# A minibinder at the strands and tail of a DUF2218 protein

A proline just short of the C-terminus marked the binding site on the target, a DUF2218 domain-containing protein from Frigoribacterium. The site combined the tail carrying this proline with neighbouring β-strands, and an 81-residue minibinder was modelled across both. Every structure described here, and every rise or fall in binding, was a computational estimate rather than a measurement.

Target sequence: MIAMSALVRPTAGIRPVRQLEQSLRRDYESVPVTPHRFLVRFADGPVLITDELGSLRVDVVVSDERAARHFEDSFRTEIAVRLEEGSLDVSWSRPATVPQPLR

Starting binder: MIKKVIVNGKTYYLNPLNEKSAWVEDENHNSSFILKIDPEGEPRVFWIYEKKRPSDEDMPDELRELVKKHHKEYVEEKRKQ

Backbone model:
């Protein structure tokens, strides 16, 4: 199992971040975790979205490197279909710890 | 308010998150079930970590009833605040 994290930041204004958050809540089955964190149900499992006041943190656990690449491509597609190109910057990392309730 | 229960010889920890959701950890404190709580208090499966395509039928009935009872107590306790 591989933990993956993305930090989604605006390149100019915060509206694309808000729009992405709102569209994910609308388009996917979701459950709240805290006022600033929620899970969305993707085909391959739960994705944890954390609102960091101007950016979103995205956390997921995947089975292997192929699944990791697939998720990155899928998530970039989610952004591309919803938002203007270049409006968001996405930085991927492999965190050592997995946030609850993903672990 | 975390509650330990034993169902079919397995230990689970019941963790309410809020009025609409809860998660259940296994004996090692790893997440086992993520649950959506409907308006009538019934736990519905959001995810099961050990299953590819989890459904409500994959959750043991005894565990579901314990989550329902514990979550109801949690909601009642929060209302007193």
């Amino acid at each position: 199992m591989i933990a993956m994290s993305a930090l989604v930041r605006p390149t100019a204004g915060i509206r694309p971040v808000r729009q992405l958050e709102q569209s994910l809540r609308r388009d996917y089955e979701s459950v709240p975790v805290t006022p600033h964190r929620f899970l969305v149900r993707f085909a391959d499992g739960p994705v944890l979205i954390t609102d960091e006041l101007g950016s979103l943190r995205v956390d997921v656990v995947v089975s292997d490197e192929r699944a990791a690449r697939h998720f990155e491509d899928s998530f970039r597609t989610e952004i591309a279909v919803r938002l203007e190109e270049g409006s968001l910057d996405v930085s991927w990392s492999r965190p050592a710890t997995v946030p609850q309730p993903l672990r | 308010m975390i509650k330990k229960v034993i169902v079919n010889g397995k230990t689970y920890y019941l963790n309410p998150l809020n009025e609409k959701s809860a998660w259940v950890e296994d004996e090692n404190h790893n997440s086992s079930f993520i649950l959506k709580i409907d308006p009538e208090g019934e736990p519905r499966v959001f995810w099961i970590y050990e299953k590819k395509r989890p459904s409500d039928e994959d959750m043991p009935d005894e565990l579901r009833e314990l989550v329902k009872k514990h979550h109801k107590e949690y909601v009642e306790e929060k209302r007193k605040q």

In the starting model, binder Leu17, Asn18, Lys20, Ser21 and Lys36 lined the target strand from Val31 to Val33. Binder Ile34, Phe46 and Trp47 covered the sheet around target Leu39 and Pro46, while binder Trp23, Glu25, Ser31 and Tyr49 met the tail, Gln100 to Arg103. Each mutant was made from the running best, initially this design, and its substitutions were carried forward only where stated.

## The tail and the adjoining sheet

Predicted affinity following Leu17→Phe and Ser31→Glu turned out lower. Binder Leu17 had rested against target Val33, and Ser31 had hydrogen-bonded to the target backbone at Pro101 and Arg103. The mutant could not be placed reliably, and the effects of its two larger side chains could not be separated.

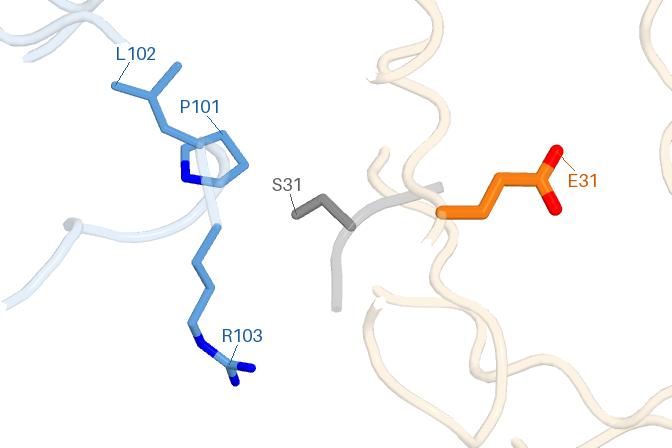
Ser31→Glu, overlaid on the earlier pose beside target Pro101, Leu102 and Arg103, with the old side chain gray, the new one orange and target residues blue. Each close-up shows one of several predicted models, with close polar atoms joined by dashes; the text counts only contacts that most of the models share.

In this binder, Trp47→Phe reduced predicted binding. The tryptophan, on the binder's fifth strand, had lain across target Asp44, Gly45 and Pro46. Glycine leaves the backbone open to a flat ring, which a broad indole may cover better than a phenyl group, although the mutant gave no dependable pose to check this against.

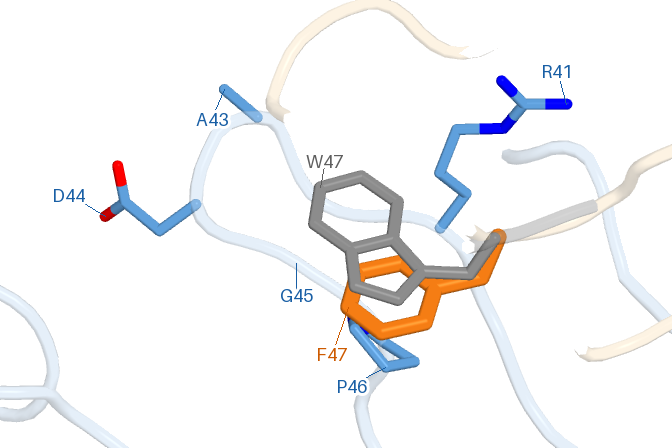
Trp47→Phe beside target Arg41 and Ala43 to Pro46.

Ile34→Trp registered as a predicted regression from the running best. From the binder's fourth strand, the isoleucine had fitted against target Leu39 and Pro46. The mutant's position was uncertain, but tryptophan was plausibly too bulky for this hydrophobic patch.

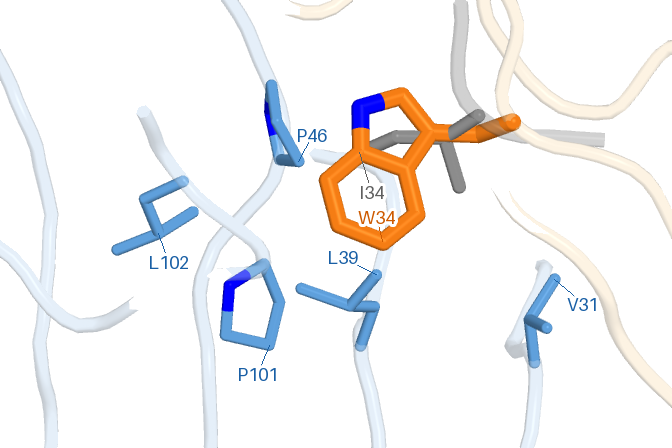
Ile34→Trp among target Val31, Leu39, Pro46, Pro101 and Leu102.

## The strand around target Pro32, and the tail

Computed affinity following Lys20→Glu turned out higher, and this mutant became the running best. Both side chains leaned on target Pro32 from a binder loop, while elsewhere binder Lys36 gained a hydrogen bond to the backbone of target Ser30. The charge reversal may have acted indirectly, since the local contact did not explain the gain.

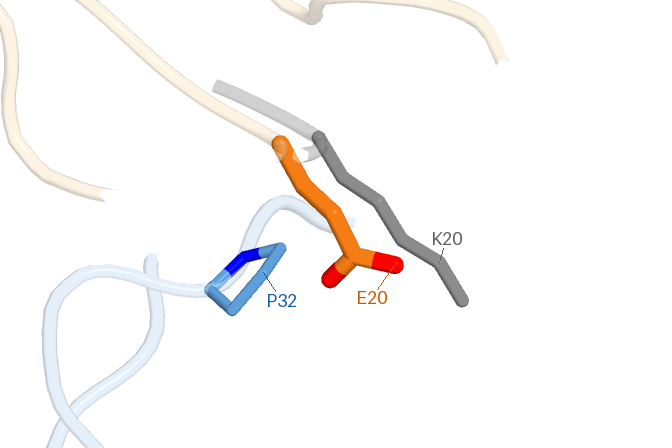
Lys20→Glu next to target Pro32.

Together, Ser21→Gln and Ser31→Thr sharply reduced predicted binding. Both binder serines had bonded to the target backbone, Ser21 at Pro32 and Ser31 at Pro101, with a further main-chain bond from Ser31 to target Arg103. No reliable complex emerged. Glutamine may have been too long to replace a short-range serine bond, but neither substitution was isolated.

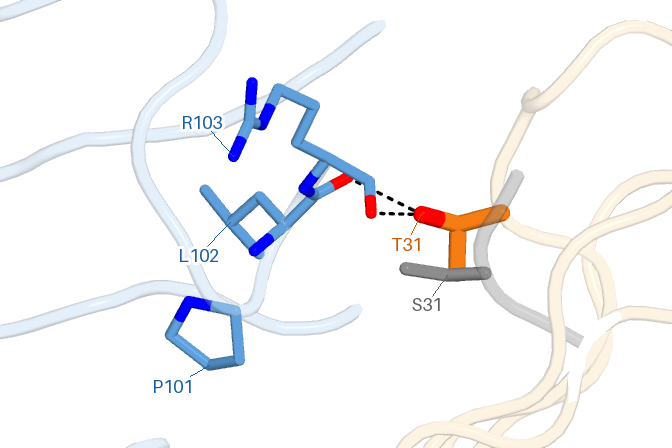
Ser31→Thr beside target Pro101, Leu102 and Arg103.

Ser31→Asp with Lys36→Leu was a large predicted regression from the running best. Binder Lys36 had formed a salt bridge with target Glu29, bonded to the backbone of target Ser30 and touched target Val31. Leucine could supply neither polar interaction, and aspartate lacked the hydroxyl that serine had offered the tail. Either loss could have mattered, and the model settled on no clear arrangement.

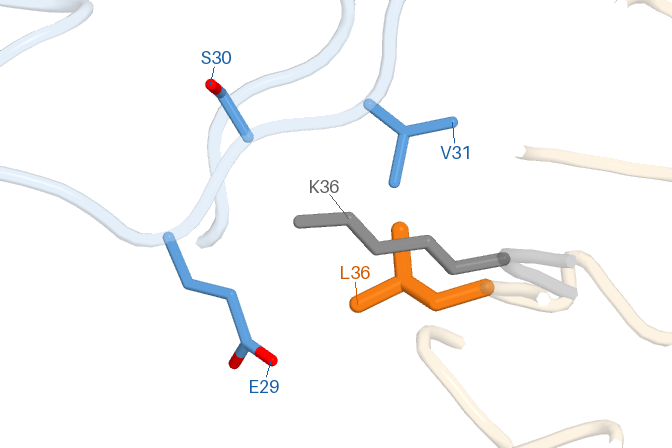
Lys36→Leu beside target Glu29, Ser30 and Val31.

Modelled affinity after Leu17→Tyr and Ser31→Leu came out far lower. Binder Leu17 had only grazed target Val33 and Pro101, whereas Ser31 had been hydrogen-bonded to the tail. Exchanging that hydroxyl for a larger, nonpolar group was a plausible cause, though without a trustworthy pose the tyrosine could not be excluded.

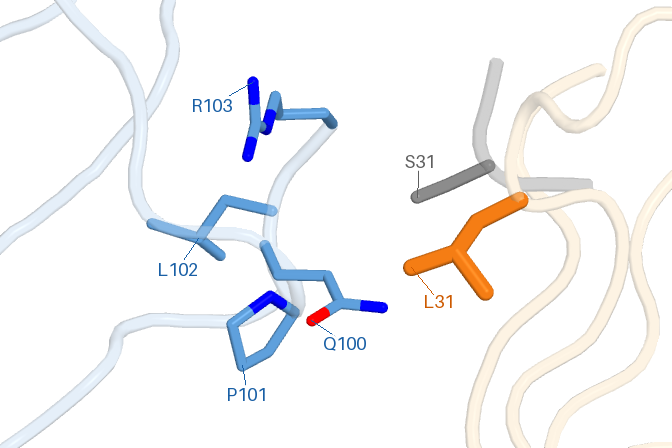
Ser31→Leu against target Gln100 to Arg103.

## The sheet face and its borders

In this binder, Trp23→Val with Ile34→Phe reduced predicted binding. Trp23 had covered target Gln100 and Pro101, but valine made no lasting contact. Binder Phe34 kept target Leu39 and reached Val31 and Pro101 in place of Pro46. The hydrogen bonds from binder Ser31 to target Pro101 and from binder Phe46 to target Arg41 disappeared, as did the salt bridge to target Glu29. A new contact between binder Tyr49 and target Arg103 apparently did not compensate.

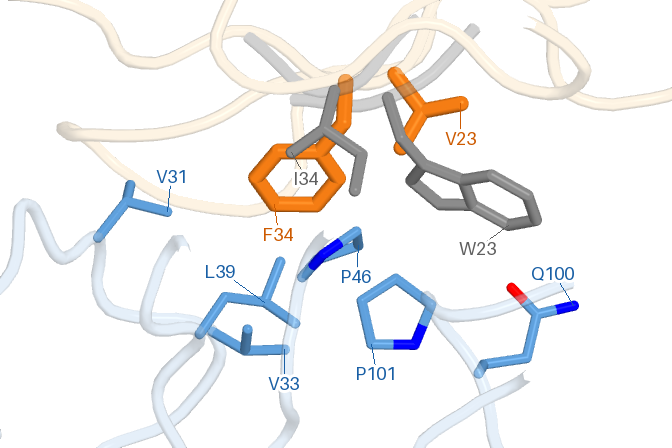
Trp23→Val and Ile34→Phe among target Val31, Val33, Leu39, Pro46, Gln100 and Pro101.

Trp47→Phe with Pro54→Ala marked a computed step down from the running best. Alanine preserved the proline's contact with target Arg41. Phenylalanine, however, reached only target Gly45 and Pro46, where tryptophan had also covered Arg41 and Asp44. Alongside the earlier decline with Trp47→Phe alone, this suggested that the ring's breadth mattered.

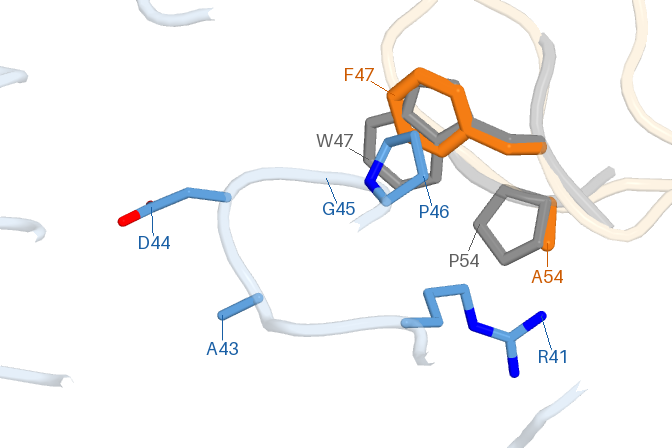
Trp47→Phe and Pro54→Ala near target Arg41 and Ala43 to Pro46.

Predicted affinity following Ser31→Ile and Phe46→Leu turned out much lower. Binder Phe46 had spanned two stretches of the target, Glu29 to Val31 and Leu39 to Arg41, with a backbone hydrogen bond to Arg41. Leucine probably filled that space less well, and isoleucine removed the hydroxyl facing the tail. The binding mode was left unresolved.

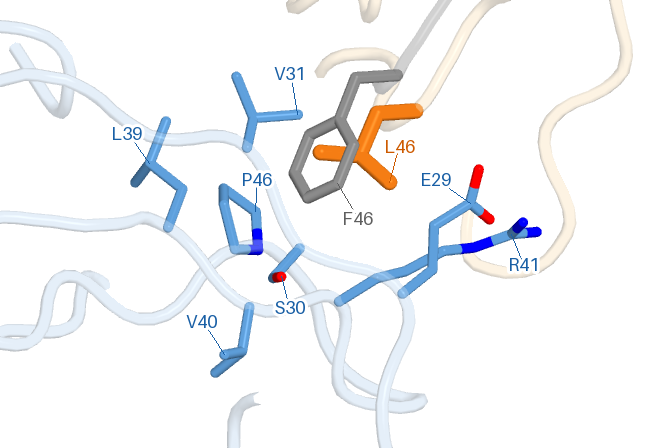
Phe46→Leu over target Glu29 to Val31 and Leu39 to Arg41.

Combining Asn18→Thr with Phe46→Leu greatly reduced modelled binding. Binder Asn18 had hydrogen-bonded to the backbone of target Pro32 and Val33, and the mutant had no well-defined position. Two steep declines now shared Phe46→Leu, which cast suspicion on the loss of the ring without proving it responsible.

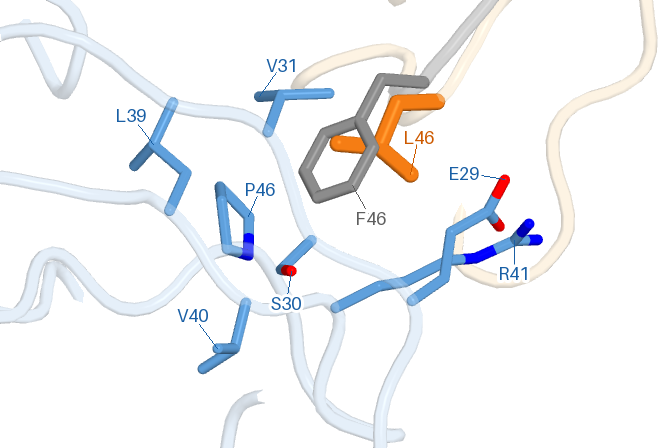
Phe46→Leu with target Val31, Leu39, Arg41 and Pro46.

## The tail-facing loop and the target strands

Ser31→Glu alone was a large predicted regression from the running best. The serine had sat close against the target backbone at Pro101 and Arg103. Glutamate is longer, charged and unable to donate a side-chain hydrogen bond, so it probably could not fit there. No convincing complex formed, despite the positive charge on nearby target Arg103.

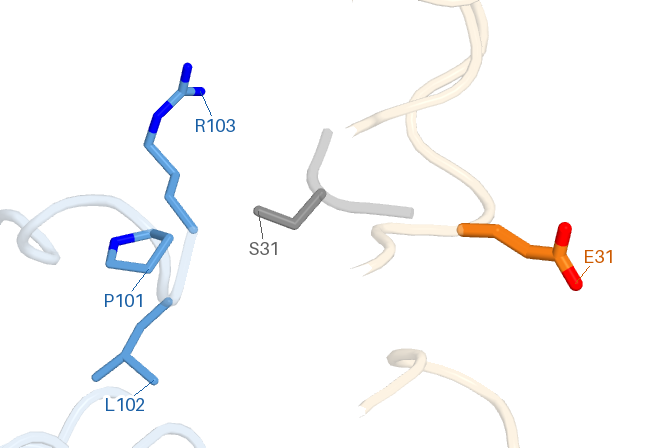
Ser31→Glu, overlaid on the earlier pose beside target Pro101 to Arg103.

Computed affinity after Asn30→Ser and Phe46→Tyr came out far lower. Binder Asn30 had merely brushed target Arg103, while Phe46 had been surrounded by target residues including Val31 and Leu39. Tyrosine's hydroxyl may have been hard to accommodate there, although the paired substitution and an uncertain pose kept this tentative.

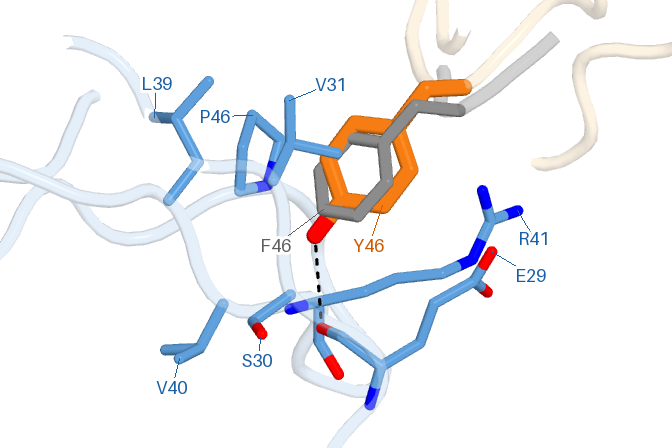
Phe46→Tyr over target Glu29 to Val31 and Leu39 to Arg41.

In this binder, Asn18→Thr with Ser31→Thr boosted predicted binding, and both joined Glu20 in the running best. Thr18 traded backbone hydrogen bonds for packing against target Pro32 and Val33, a nonpolar surface suited to its methyl group. Thr31 kept the bond to target Pro101 but not the main-chain bond to Arg103. Binder Tyr49 lost its own bond to target Pro101 and met Arg103, while binder Pro54 left target Arg41. Each threonine had appeared in a poorer mutant, which pointed to their earlier partners, Gln21 and Leu46, as the likelier liabilities.

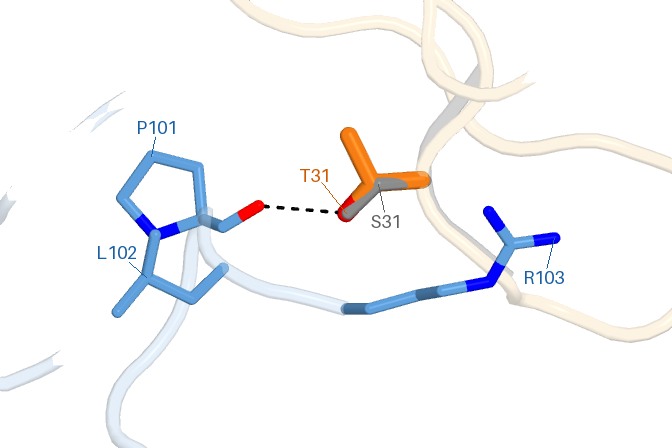
Ser31→Thr facing target Pro101, Leu102 and Arg103.

Thr18→Leu with Phe46→Val registered as a steep computed regression from the running best. Leucine added bulk where threonine had met target Pro32 and Val33, and valine was probably too short to bridge target Val31 and Leu39 as the ring had. The complex could not be modelled with confidence, as with every other replacement of binder Phe46.

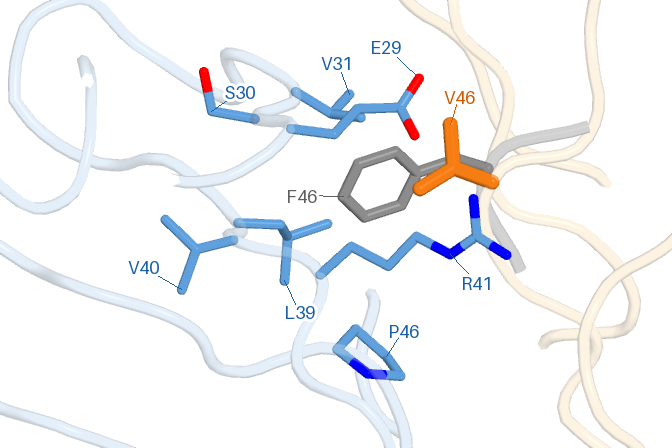
Phe46→Val among target Val31, Leu39, Arg41 and Pro46.

Predicted affinity following His29→Gly and Thr31→Val turned out much lower. Binder position 29 made no persistent target contact in either form. Valine, nearly threonine's shape, still touched target Pro101 but lost the hydrogen bond. Binder Tyr49 gained a bond to that proline and contact with target Leu102, while binder Lys36 lost its salt bridge. The missing hydroxyl was a likely cause, though glycine might also have loosened the loop.

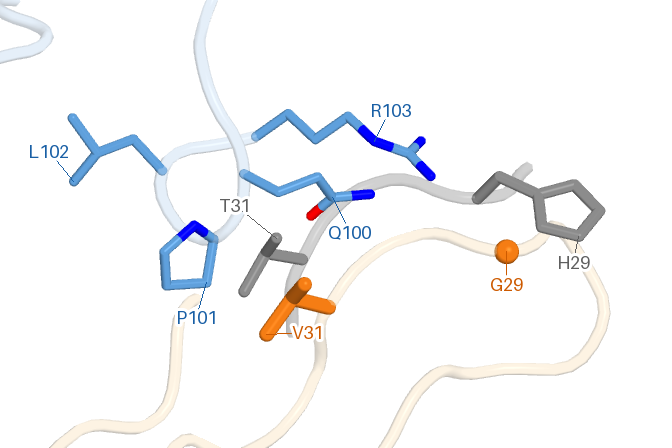
His29→Gly and Thr31→Val near target Gln100 to Arg103.

## The flanks at target Val31 and Leu102

Together, Glu20→Leu and Ser21→Trp strongly reduced modelled binding. Leu20 still touched target Pro32, but Trp21 exchanged the serine's hydrogen bond for contacts with target Val31, Val33 and Pro101. Binder Thr18 lost its packing and Phe46 its bond to target Arg41, although binder Tyr49 and Pro54 gained bonds to target Leu102 and Arg41, respectively. The indole may have displaced its neighbours, and removing the favourable glutamate may have added to the cost.

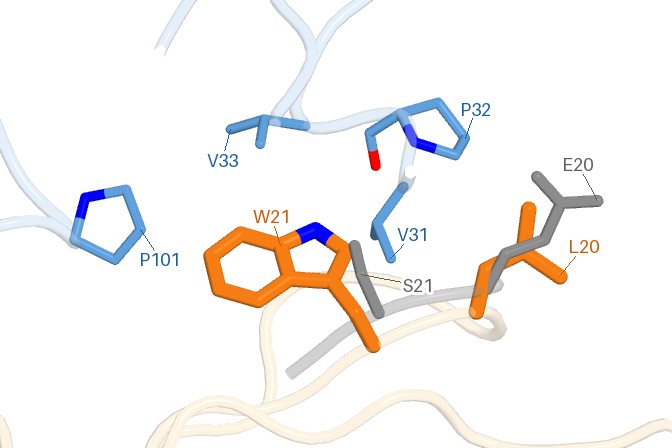
Glu20→Leu and Ser21→Trp beside target Val31 to Val33 and Pro101.

Lys36→Arg with Tyr49→Met was a predicted improvement on the running best, and both were kept. Arg36 stayed against target Val31 without lysine's polar links to Glu29 and Ser30. Met49 only skimmed target Leu102, where tyrosine had contacted Pro46 and Arg103. The new contacts lay elsewhere: binder Ser21 settled against target Pro32, and Thr31 gained a hydrogen bond to target Gln100 and a main-chain bond to Arg103. The pair may have let the tail seat better, but neither substitution could be credited alone.

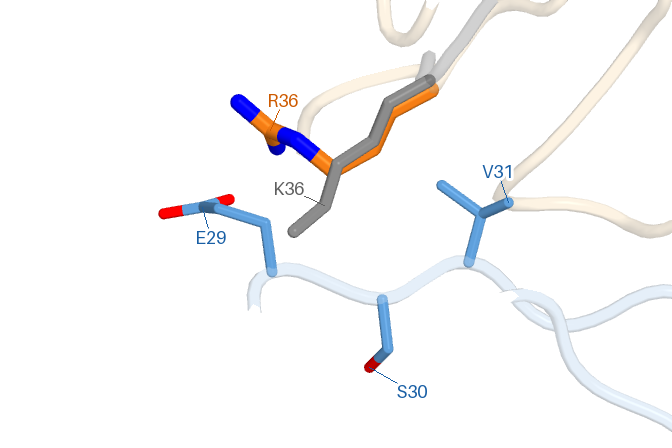
Lys36→Arg beside target Glu29, Ser30 and Val31.

## The whole interface

That last mutant was the best overall, and its predicted binding was far better than the starting design's. It carried Asn18→Thr, Lys20→Glu, Ser31→Thr, Lys36→Arg and Tyr49→Met, and its interface was modelled with confidence.

Final binder: MIKKVIVNGKTYYLNPLTEESAWVEDENHNTSFILRIDPEGEPRVFWIMEKKRPSDEDMPDELRELVKKHHKEYVEEKRKQ

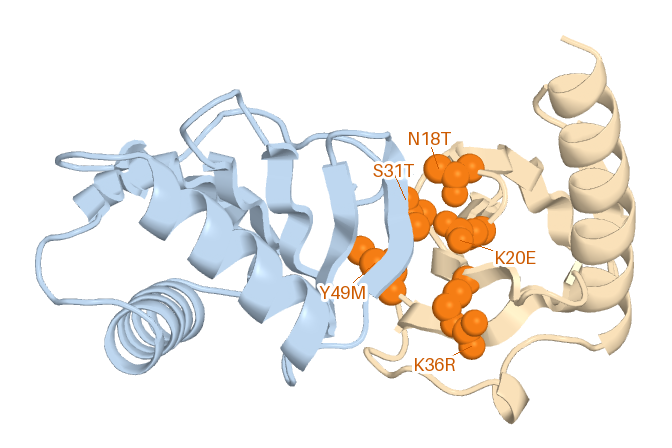
The final complex, with the target pale blue, the binder pale orange and the side chains that differ from the start as orange spheres.

On the target's sheet, the predictions favoured closely fitted hydrophobic binder residues: phenylalanine at 46 across target Val31 and Leu39, tryptophan at 47 over target Gly45 and Pro46, and isoleucine rather than an aromatic at 34. A smaller ring at 47 was disfavoured. Every mutant that replaced Phe46 fared far worse, although each also carried another substitution.

Along the target's exposed backbone, they favoured small hydroxyl side chains, with binder Ser21 at target Pro32 and serine or threonine at binder position 31 facing target Pro101. Binder Trp23 covered the same tail. Mutants with acidic or purely nonpolar residues at 31, or larger ones at 21, consistently fell behind.

At the binder's margins, the predictions favoured Glu20 and, in the combinations tried, Thr18, Arg36 and Met49. The salt bridge to target Glu29 was dispensable in the best model, which kept aromatic cover on the sheet and compact hydrogen-bond donors against the target's backbone.